# An antibody Fv against IbaG, side chain by side chain

Our target was the bacterial acid stress protein IbaG: MAMESGEIVRLIQESIPDADVRIDDLKGDGDHYAAHVLSASFRGKSRIQQHQMVYKALKGRMGDQLHALALKTDVPAEN

The starting antibody Fv had these variable domains: VH: EVTLKESGPALVKPTQTLTLTCTFSGFSMSTDPVQVGWIRQPPGKALEWLANIDDKDEKYYNPSLKNRLTISKDTSKNQVVLTMTNMDPVDTATYYCARFDLYGTVVWGQGTMVTVSS VL: DIQMTQSPSSLSASVGDRVTITCLASEDIDGFLAWYQQKPGKAPKLLIYAADTLDSGVPSRFSGSGSGTDYTLTISSLQPEDFATYYCQQQYTAPLTFGGGTKVEIK

The predicted pose of the binder on its target:
């Protein structure tokens, strides 16, 4: 099931409003993405919990295809 | 099928250090985004989380016990190890190993009873 | 640290009753909550993860609901095999704290 990168970004930002999302369609096929999500909402959370927050944001749209998203999460520097 | 099995001594004397090993199968901490950790339960009492370690070697400890706990892993052996120093009779409990995945699912080992007594 | 307050601590009910168990988190945990069933002498078993998603093989009479700080486990029609102690656990941030448990006894 293909999704446009803009829809992925929109869904993440709806659930995590302060998220800065950089996304790349790795094969140009709308099915294999790499995403880097930066949010202060990740502070104090483990990497797995941060990834769960992003996966929750995409629930119902990519549920069967979550394995097709290469995900990196980070916390912004304070300032 | 994911399975976890706890091993270690059934009896420990006060002040000694407890070492528990969790041996698991059905997933790999070299390839899978998971946490493996330890939960204990004194007889007739509630569950208490102790520590987790993730696939990237990040470690998380219960702050009330942090100075007594060390968690580590040997990814090639599919093992996670917990040490707990300065054991006391109040630490008598069943100790469980558990695996946490990306979706929030949890698989428990069968548990191992540890009695702290002279 | 996020404190999980579970109520009631125990209850007695009849087969066929609707049973409701609650967990209150001291902070918003955004639905990152699991429910476990534990029978005497056994390890806990996952019932529900992500607040409302049934684990594979769990009977449909179990359901979870809630958001923010307030979460509920419901057994729609209690069965004799549901005699157990039930625990919630938040998975939002470490320490991954548990509720105090609810012992369910069949009348």

The site was a largely helical stretch of IbaG from Arg47 to Lys56, together with the loop residues Gly44, Lys45, Ser46 and Met62. I'll mark antibody residues HC for heavy chain or LC for light chain, and unmarked residues belong to the target. Numbering runs sequentially along each chain.

Nothing here was measured at the bench: all structures and binding effects were computed. Each mutant was compared with the parent sequence, meaning the best design up to that point.

## The helical face

Against the target, HC Asp55→Ile made for a worse predicted binder. The aspartate had formed a salt bridge with Arg47, and the mutant could not be placed reliably on IbaG. A hydrocarbon side chain presumably left the arginine short of a polar partner.

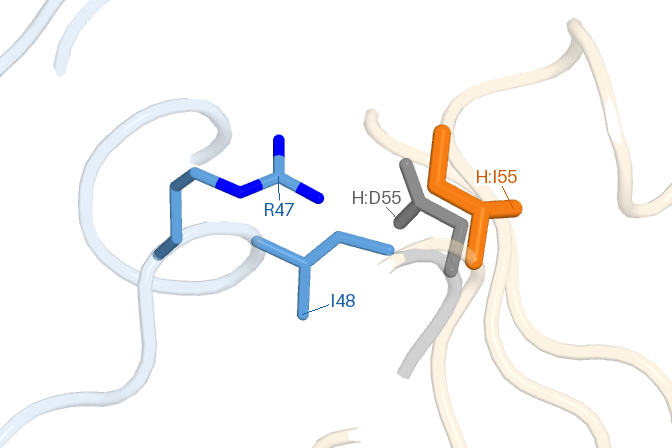
HC Asp55→Ile is shown near Arg47 and Ile48, with the old side chain gray, the new one orange and target residues blue. Only one of the repeated predictions is pictured each time, with dashes for its possible hydrogen bonds; the text follows the consensus of the predictions, so the two can differ.

The prediction for LC Gln91→Thr was affinity-neutral. Both side chains only grazed Gln49 and Gln52. Elsewhere, HC Tyr103 picked up packing and a hydrogen bond with His67, and LC Thr53 a hydrogen bond with Lys59, without evident benefit. The parent sequence stayed.

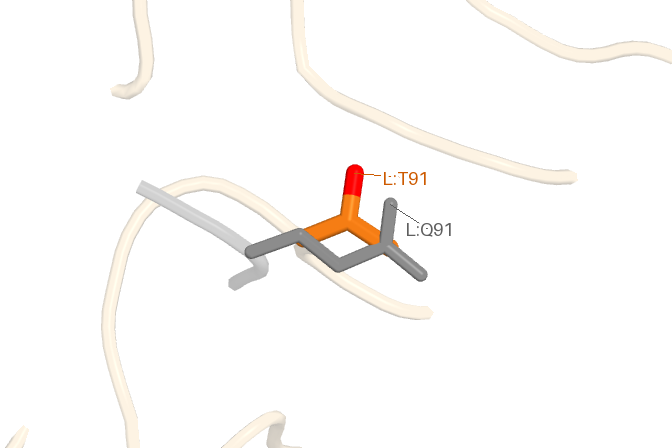
LC Gln91→Thr is shown with no target residue near enough to draw.

Here's my read on HC Leu102→Tyr: probably no real difference in predicted affinity. Leucine had rested against Ile48, His51 and Tyr55, while tyrosine kept only His51 and Tyr55. The position seemed to tolerate a larger ring, but the replacement was not kept.

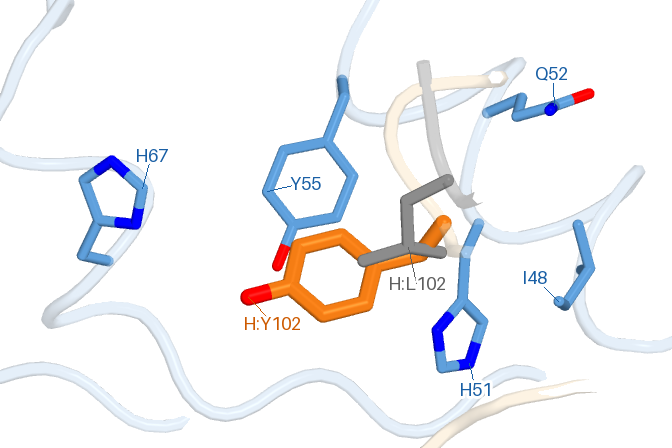
HC Leu102→Tyr appears with Ile48, His51, Gln52, Tyr55 and His67.

LC Phe32→Arg made for a worse binder in the model. The ring had lain across Gln52, Met53 and Lys56, and with arginine no dependable complex emerged. I suspect that lost packing and a positive charge near Lys56 both contributed.

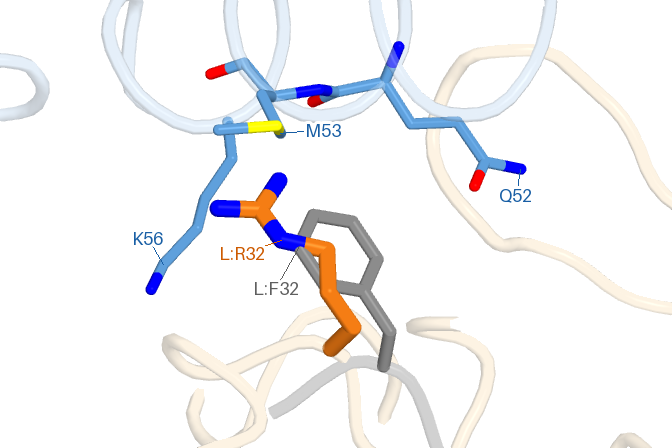
LC Phe32→Arg appears with Gln52, Met53 and Lys56.

Together, HC Gly104→Tyr and LC Asp30→Arg were predicted to be affinity-reducing. The glycine had just brushed Gln52, and the aspartate had made a salt bridge with Lys56. The mutant's placement was uncertain, so crowding and charge reversal both remained plausible causes.

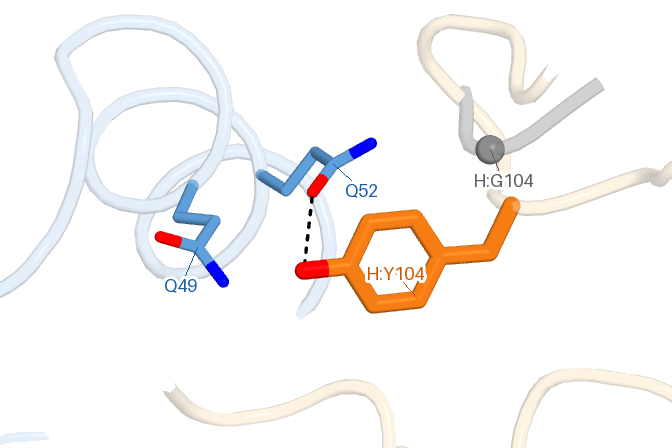
HC Gly104→Tyr is shown beside Gln49 and Gln52.

My read on HC Tyr103→Asp was a probable loss in computed affinity. Tyrosine had packed against Tyr55 and Leu66, whereas the mutant gave no trustworthy bound structure. A short, charged side chain was likely a poor match for that hydrophobic patch.

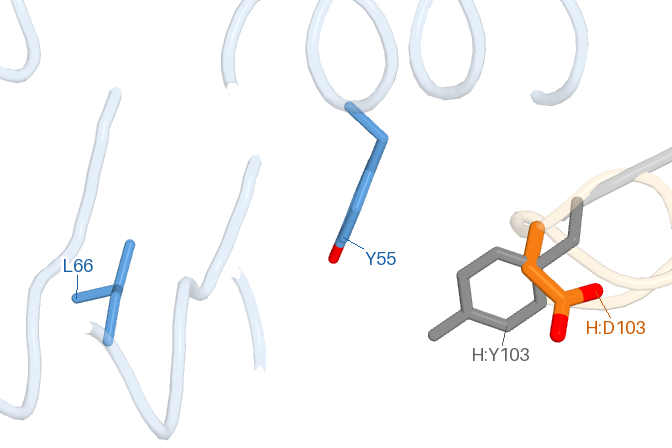
HC Tyr103→Asp is shown beside Tyr55 and Leu66.

## Around Arg47 and Ile48

Against IbaG, HC Asp55→Val made for a weaker predicted binder. Valine could not reproduce the salt bridge to Arg47, and the model settled on no convincing arrangement. Since valine is smaller than isoleucine, missing polarity looked a likelier problem than bulk.

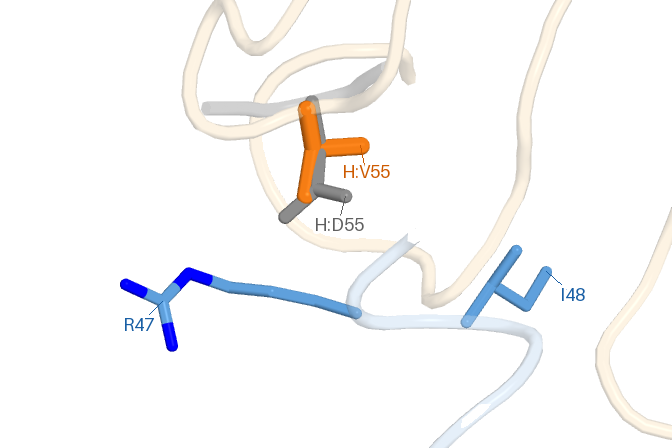
HC Asp55→Val appears with Arg47 and Ile48.

The computed verdict on HC Asp55→Ser was affinity-reducing. Again, an uncertain complex took the place of one with a salt bridge to Arg47. Serine is polar, but it may have been too short to engage the arginine. The starting design was still the parent sequence.

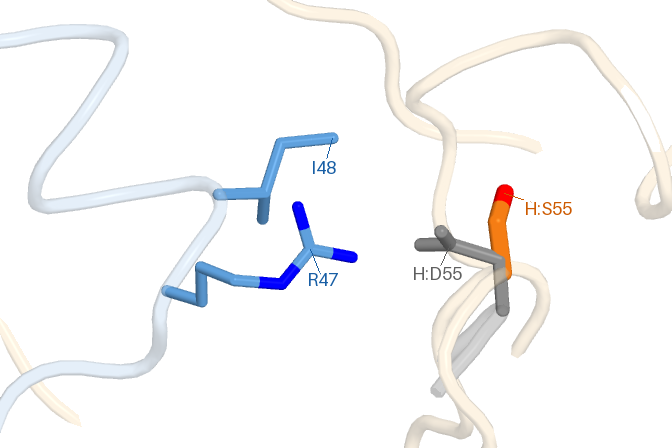
HC Asp55→Ser appears with Arg47 and Ile48.

Here's my read on HC Gln35→Glu: probably a gain in predicted affinity. Both residues hydrogen-bonded to Ser46 and leaned on Ile48, so the contacts did not explain it. Perhaps a negative charge suited a site bearing Lys45 and Arg47. This mutant became the parent sequence.

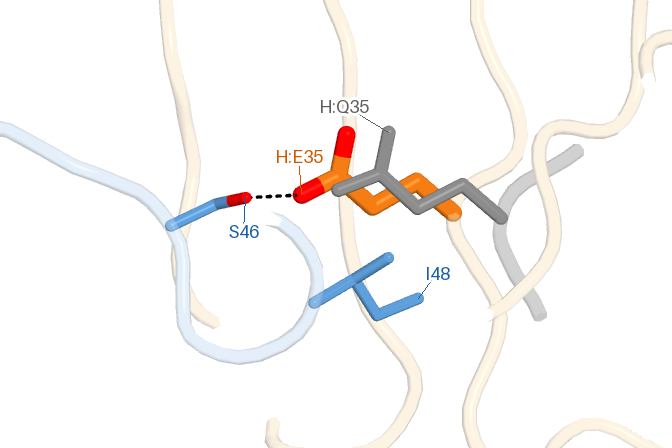
HC Gln35→Glu is drawn with Ser46 and Ile48.

Combining HC Gly104→Leu with LC Phe32→Asn made for a far worse modelled binder. The glycine had scarcely met Gln52, while the phenylalanine had covered Gln52, Met53 and Lys56. With no reliable structure for the mutant, I could not separate added bulk at one position from a lost ring at the other.

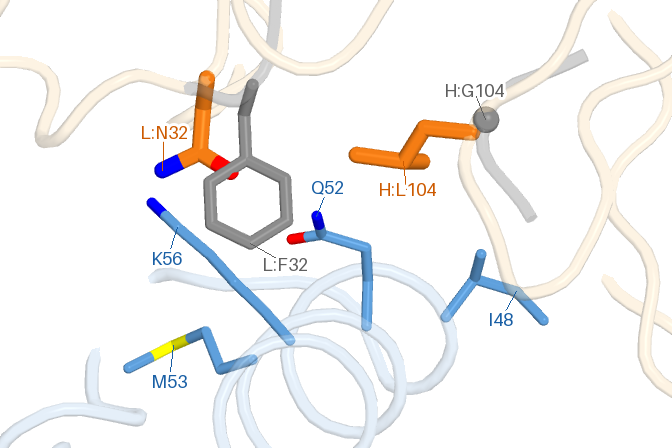
LC Phe32→Asn and HC Gly104→Leu are drawn with Ile48, Gln52, Met53 and Lys56.

## The Gly44 loop and the adjoining helix

The pair LC Asp52→Glu and LC Thr93→Glu came out affinity-neutral in the predictions. LC position 52 had no consistent target contact either way. At LC position 93, glancing contact with Gly44 and Gln49 gave way to a salt bridge with Lys45. Meanwhile, HC Leu102 lost its packing with His51 and HC Tyr103 with Tyr55, possibly offsetting that bridge. Neither replacement was kept.

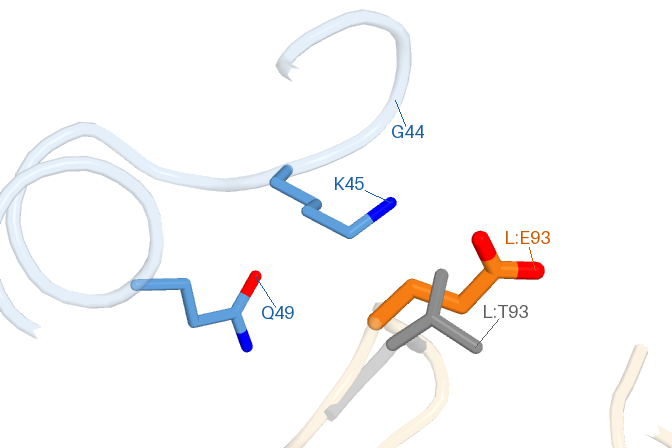
LC Thr93→Glu is shown near Gly44, Lys45 and Gln49.

My read on LC Ala94→Ile was a large gain in predicted affinity. Alanine had hardly reached Gln49. Isoleucine nestled against Ser46 and Gln49, and its backbone hydrogen-bonded to that of Gly44. HC Tyr60 also gained a hydrogen bond to the Arg47 backbone. The larger side chain may have filled a gap and settled the antibody against the target's loop. It joined HC Glu35 in the parent sequence.

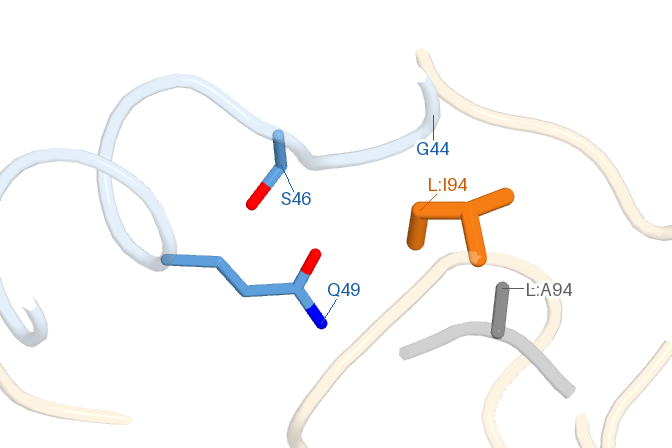
LC Ala94→Ile is shown near Gly44, Ser46 and Gln49.

Against the target, HC Tyr60→Asp with HC Leu102→Val made for a better predicted binder. The tyrosine's packing against Ser46 and bond to the Arg47 backbone dwindled to a faint touch on Ser46. Valine kept Tyr55 but let go of Ile48 and His51. Elsewhere, LC Gln91 gained a hydrogen bond to Gln52, and LC Ile94 traded packing with Gln49 for Lys45. Added negative charge or a shift in seating might have helped, but neither replacement could be credited alone. Both entered the parent sequence.

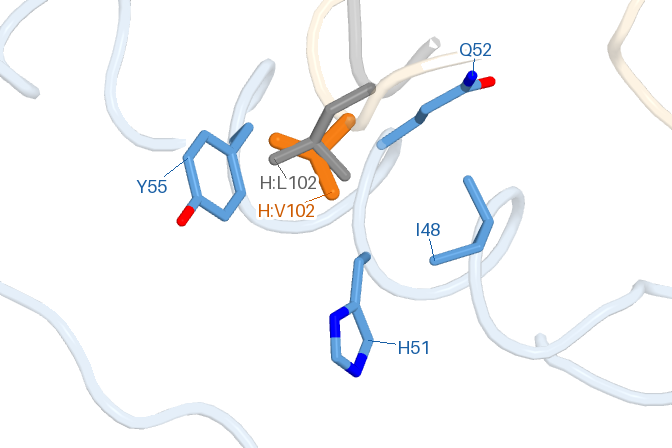
HC Leu102→Val appears with Ile48, His51, Gln52 and Tyr55.

The prediction for HC Asp55→Asn with LC Thr93→Asn was affinity-neutral. At HC position 55, the salt bridge to Arg47 became a hydrogen bond. LC Asn93 hydrogen-bonded to Lys45 instead of the Gly44 backbone, retaining its own backbone bond to Gln49. A neutral partner of the right reach might therefore satisfy Arg47, although the LC replacement could have masked a cost. The parent sequence stayed.

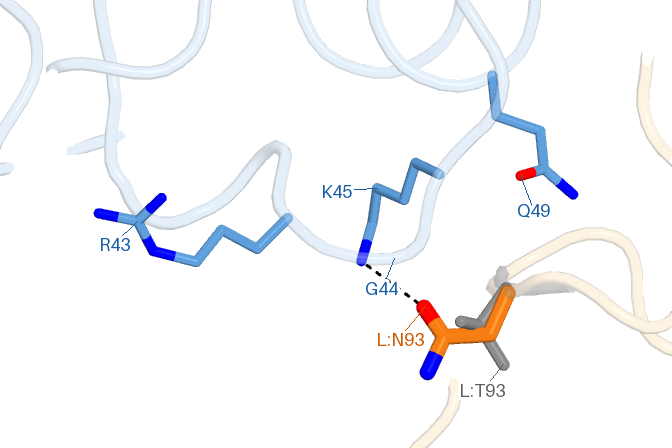
LC Thr93→Asn appears with Arg43, Gly44, Lys45 and Gln49.

## Around Gln52 and Met53

Here's my read on HC Pro33→Gly with HC Gly104→Asp: probably a large loss in computed affinity. Proline had skimmed Ile48 and His51, and glycine skimmed only Ile48. HC Asp104 pressed against Gln52, previously just within reach. HC Val102 gained packing with Ile48, but HC Glu35 lost its hydrogen bond to Ser46. A looser loop or a poorly accommodated charge could have been responsible.

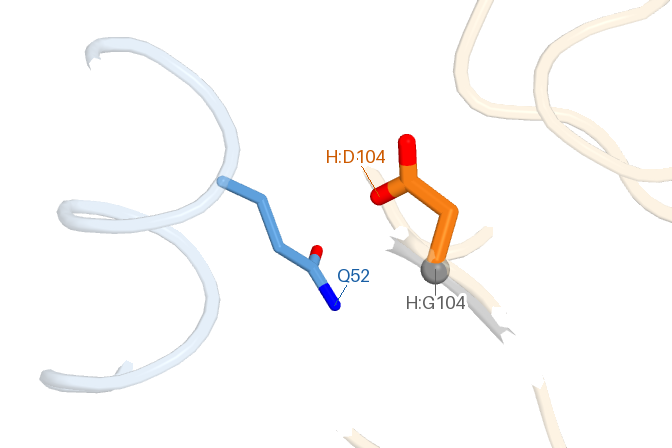
HC Gly104→Asp is shown beside Gln52.

LC Tyr92→Arg made for a far worse predicted binder. Tyrosine had lain along Lys45. Arginine packed against Lys45 and Met53, but brought its positive charge close to the lysine's. Although HC Val102 gained contact with Ile48, hydrogen bonds vanished between LC Gln91 and Gln52 and between the LC Thr93 backbone and Gln49. Repulsion probably unsettled this antibody loop.

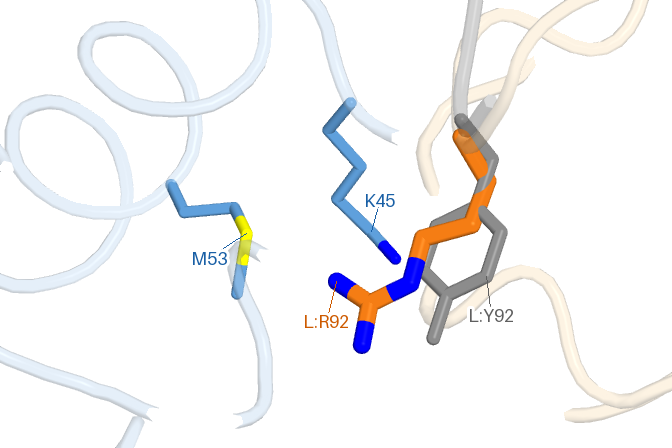
LC Tyr92→Arg is shown beside Lys45 and Met53.

The computed verdict on LC Gln91→Ser was affinity-neutral. Serine preserved the backbone hydrogen bond to Gln49 and gave up the bond to Gln52, which suggested that the latter contributed little. The replacement was not carried forward.

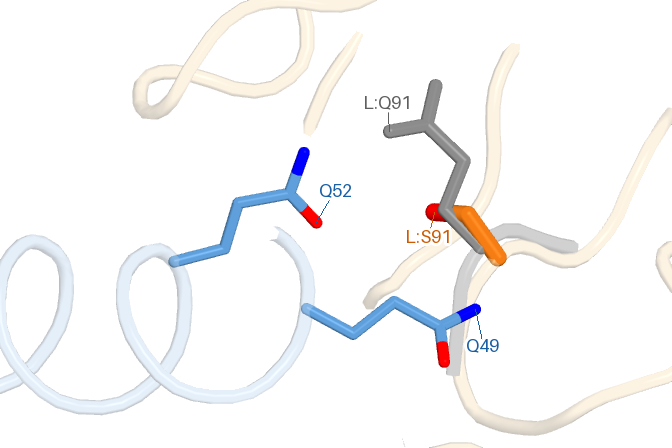
LC Gln91→Ser is drawn with Gln49 and Gln52.

My read on LC Phe32→Met was a probable loss in modelled affinity. Methionine still met Gln52 and Met53 but no longer Lys56, and HC Glu58 lost its packing against Arg47. Hydrophobicity alone apparently could not replace the ring's broad face, and the parent sequence stayed.

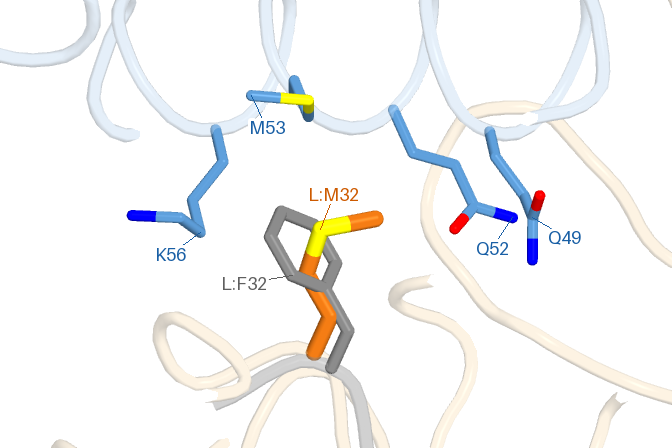
LC Phe32→Met is drawn with Gln49, Gln52, Met53 and Lys56.

## The whole interface

The best design carried HC Gln35→Glu, HC Tyr60→Asp, HC Leu102→Val and LC Ala94→Ile. It was predicted to bind far better than the start, and its interface was modelled with confidence.

Its sequence was: VH: EVTLKESGPALVKPTQTLTLTCTFSGFSMSTDPVEVGWIRQPPGKALEWLANIDDKDEKDYNPSLKNRLTISKDTSKNQVVLTMTNMDPVDTATYYCARFDVYGTVVWGQGTMVTVSS VL: DIQMTQSPSSLSASVGDRVTITCLASEDIDGFLAWYQQKPGKAPKLLIYAADTLDSGVPSRFSGSGSGTDYTLTISSLQPEDFATYYCQQQYTIPLTFGGGTKVEIK

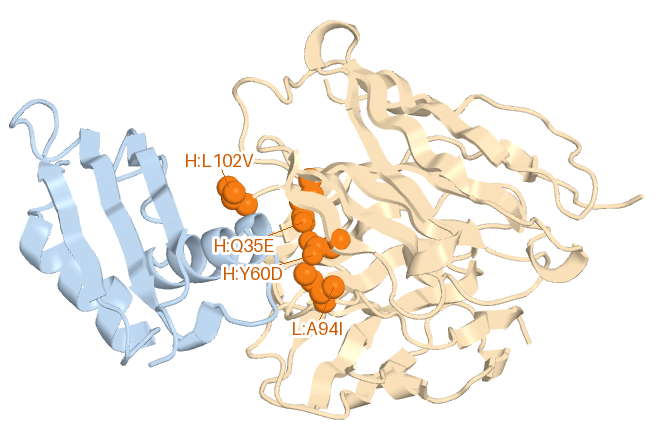
The whole final complex shows IbaG in pale blue and the antibody in pale orange, with side chains that differ from the start as orange spheres.

So what did IbaG want from a binder? Around Ser46 and Arg47, the predictions favored an acidic heavy-chain surface: HC Glu35 at the serine, with HC Asp54 and HC Asp55 at the arginine. Asparagine at HC position 55 was tolerated in a paired mutant.

They also favored well-fitted packing: isoleucine at LC position 94 against the Gly44 loop, and aromatic rings at LC Phe32 across the helix, LC Tyr92 along Lys45 and HC Tyr103 on Tyr55. LC Asp30 supplied an acidic partner for Lys56. HC Asp60 and HC Val102 were supported only as a pair, while LC position 91 accepted smaller polar residues.

The predictions argued against nonpolar or very short side chains at HC position 55, giving up those aromatic rings, and placing arginine near Lys45 or Lys56. They also leaned toward keeping HC Gly104, with the caveat that it was never replaced on its own.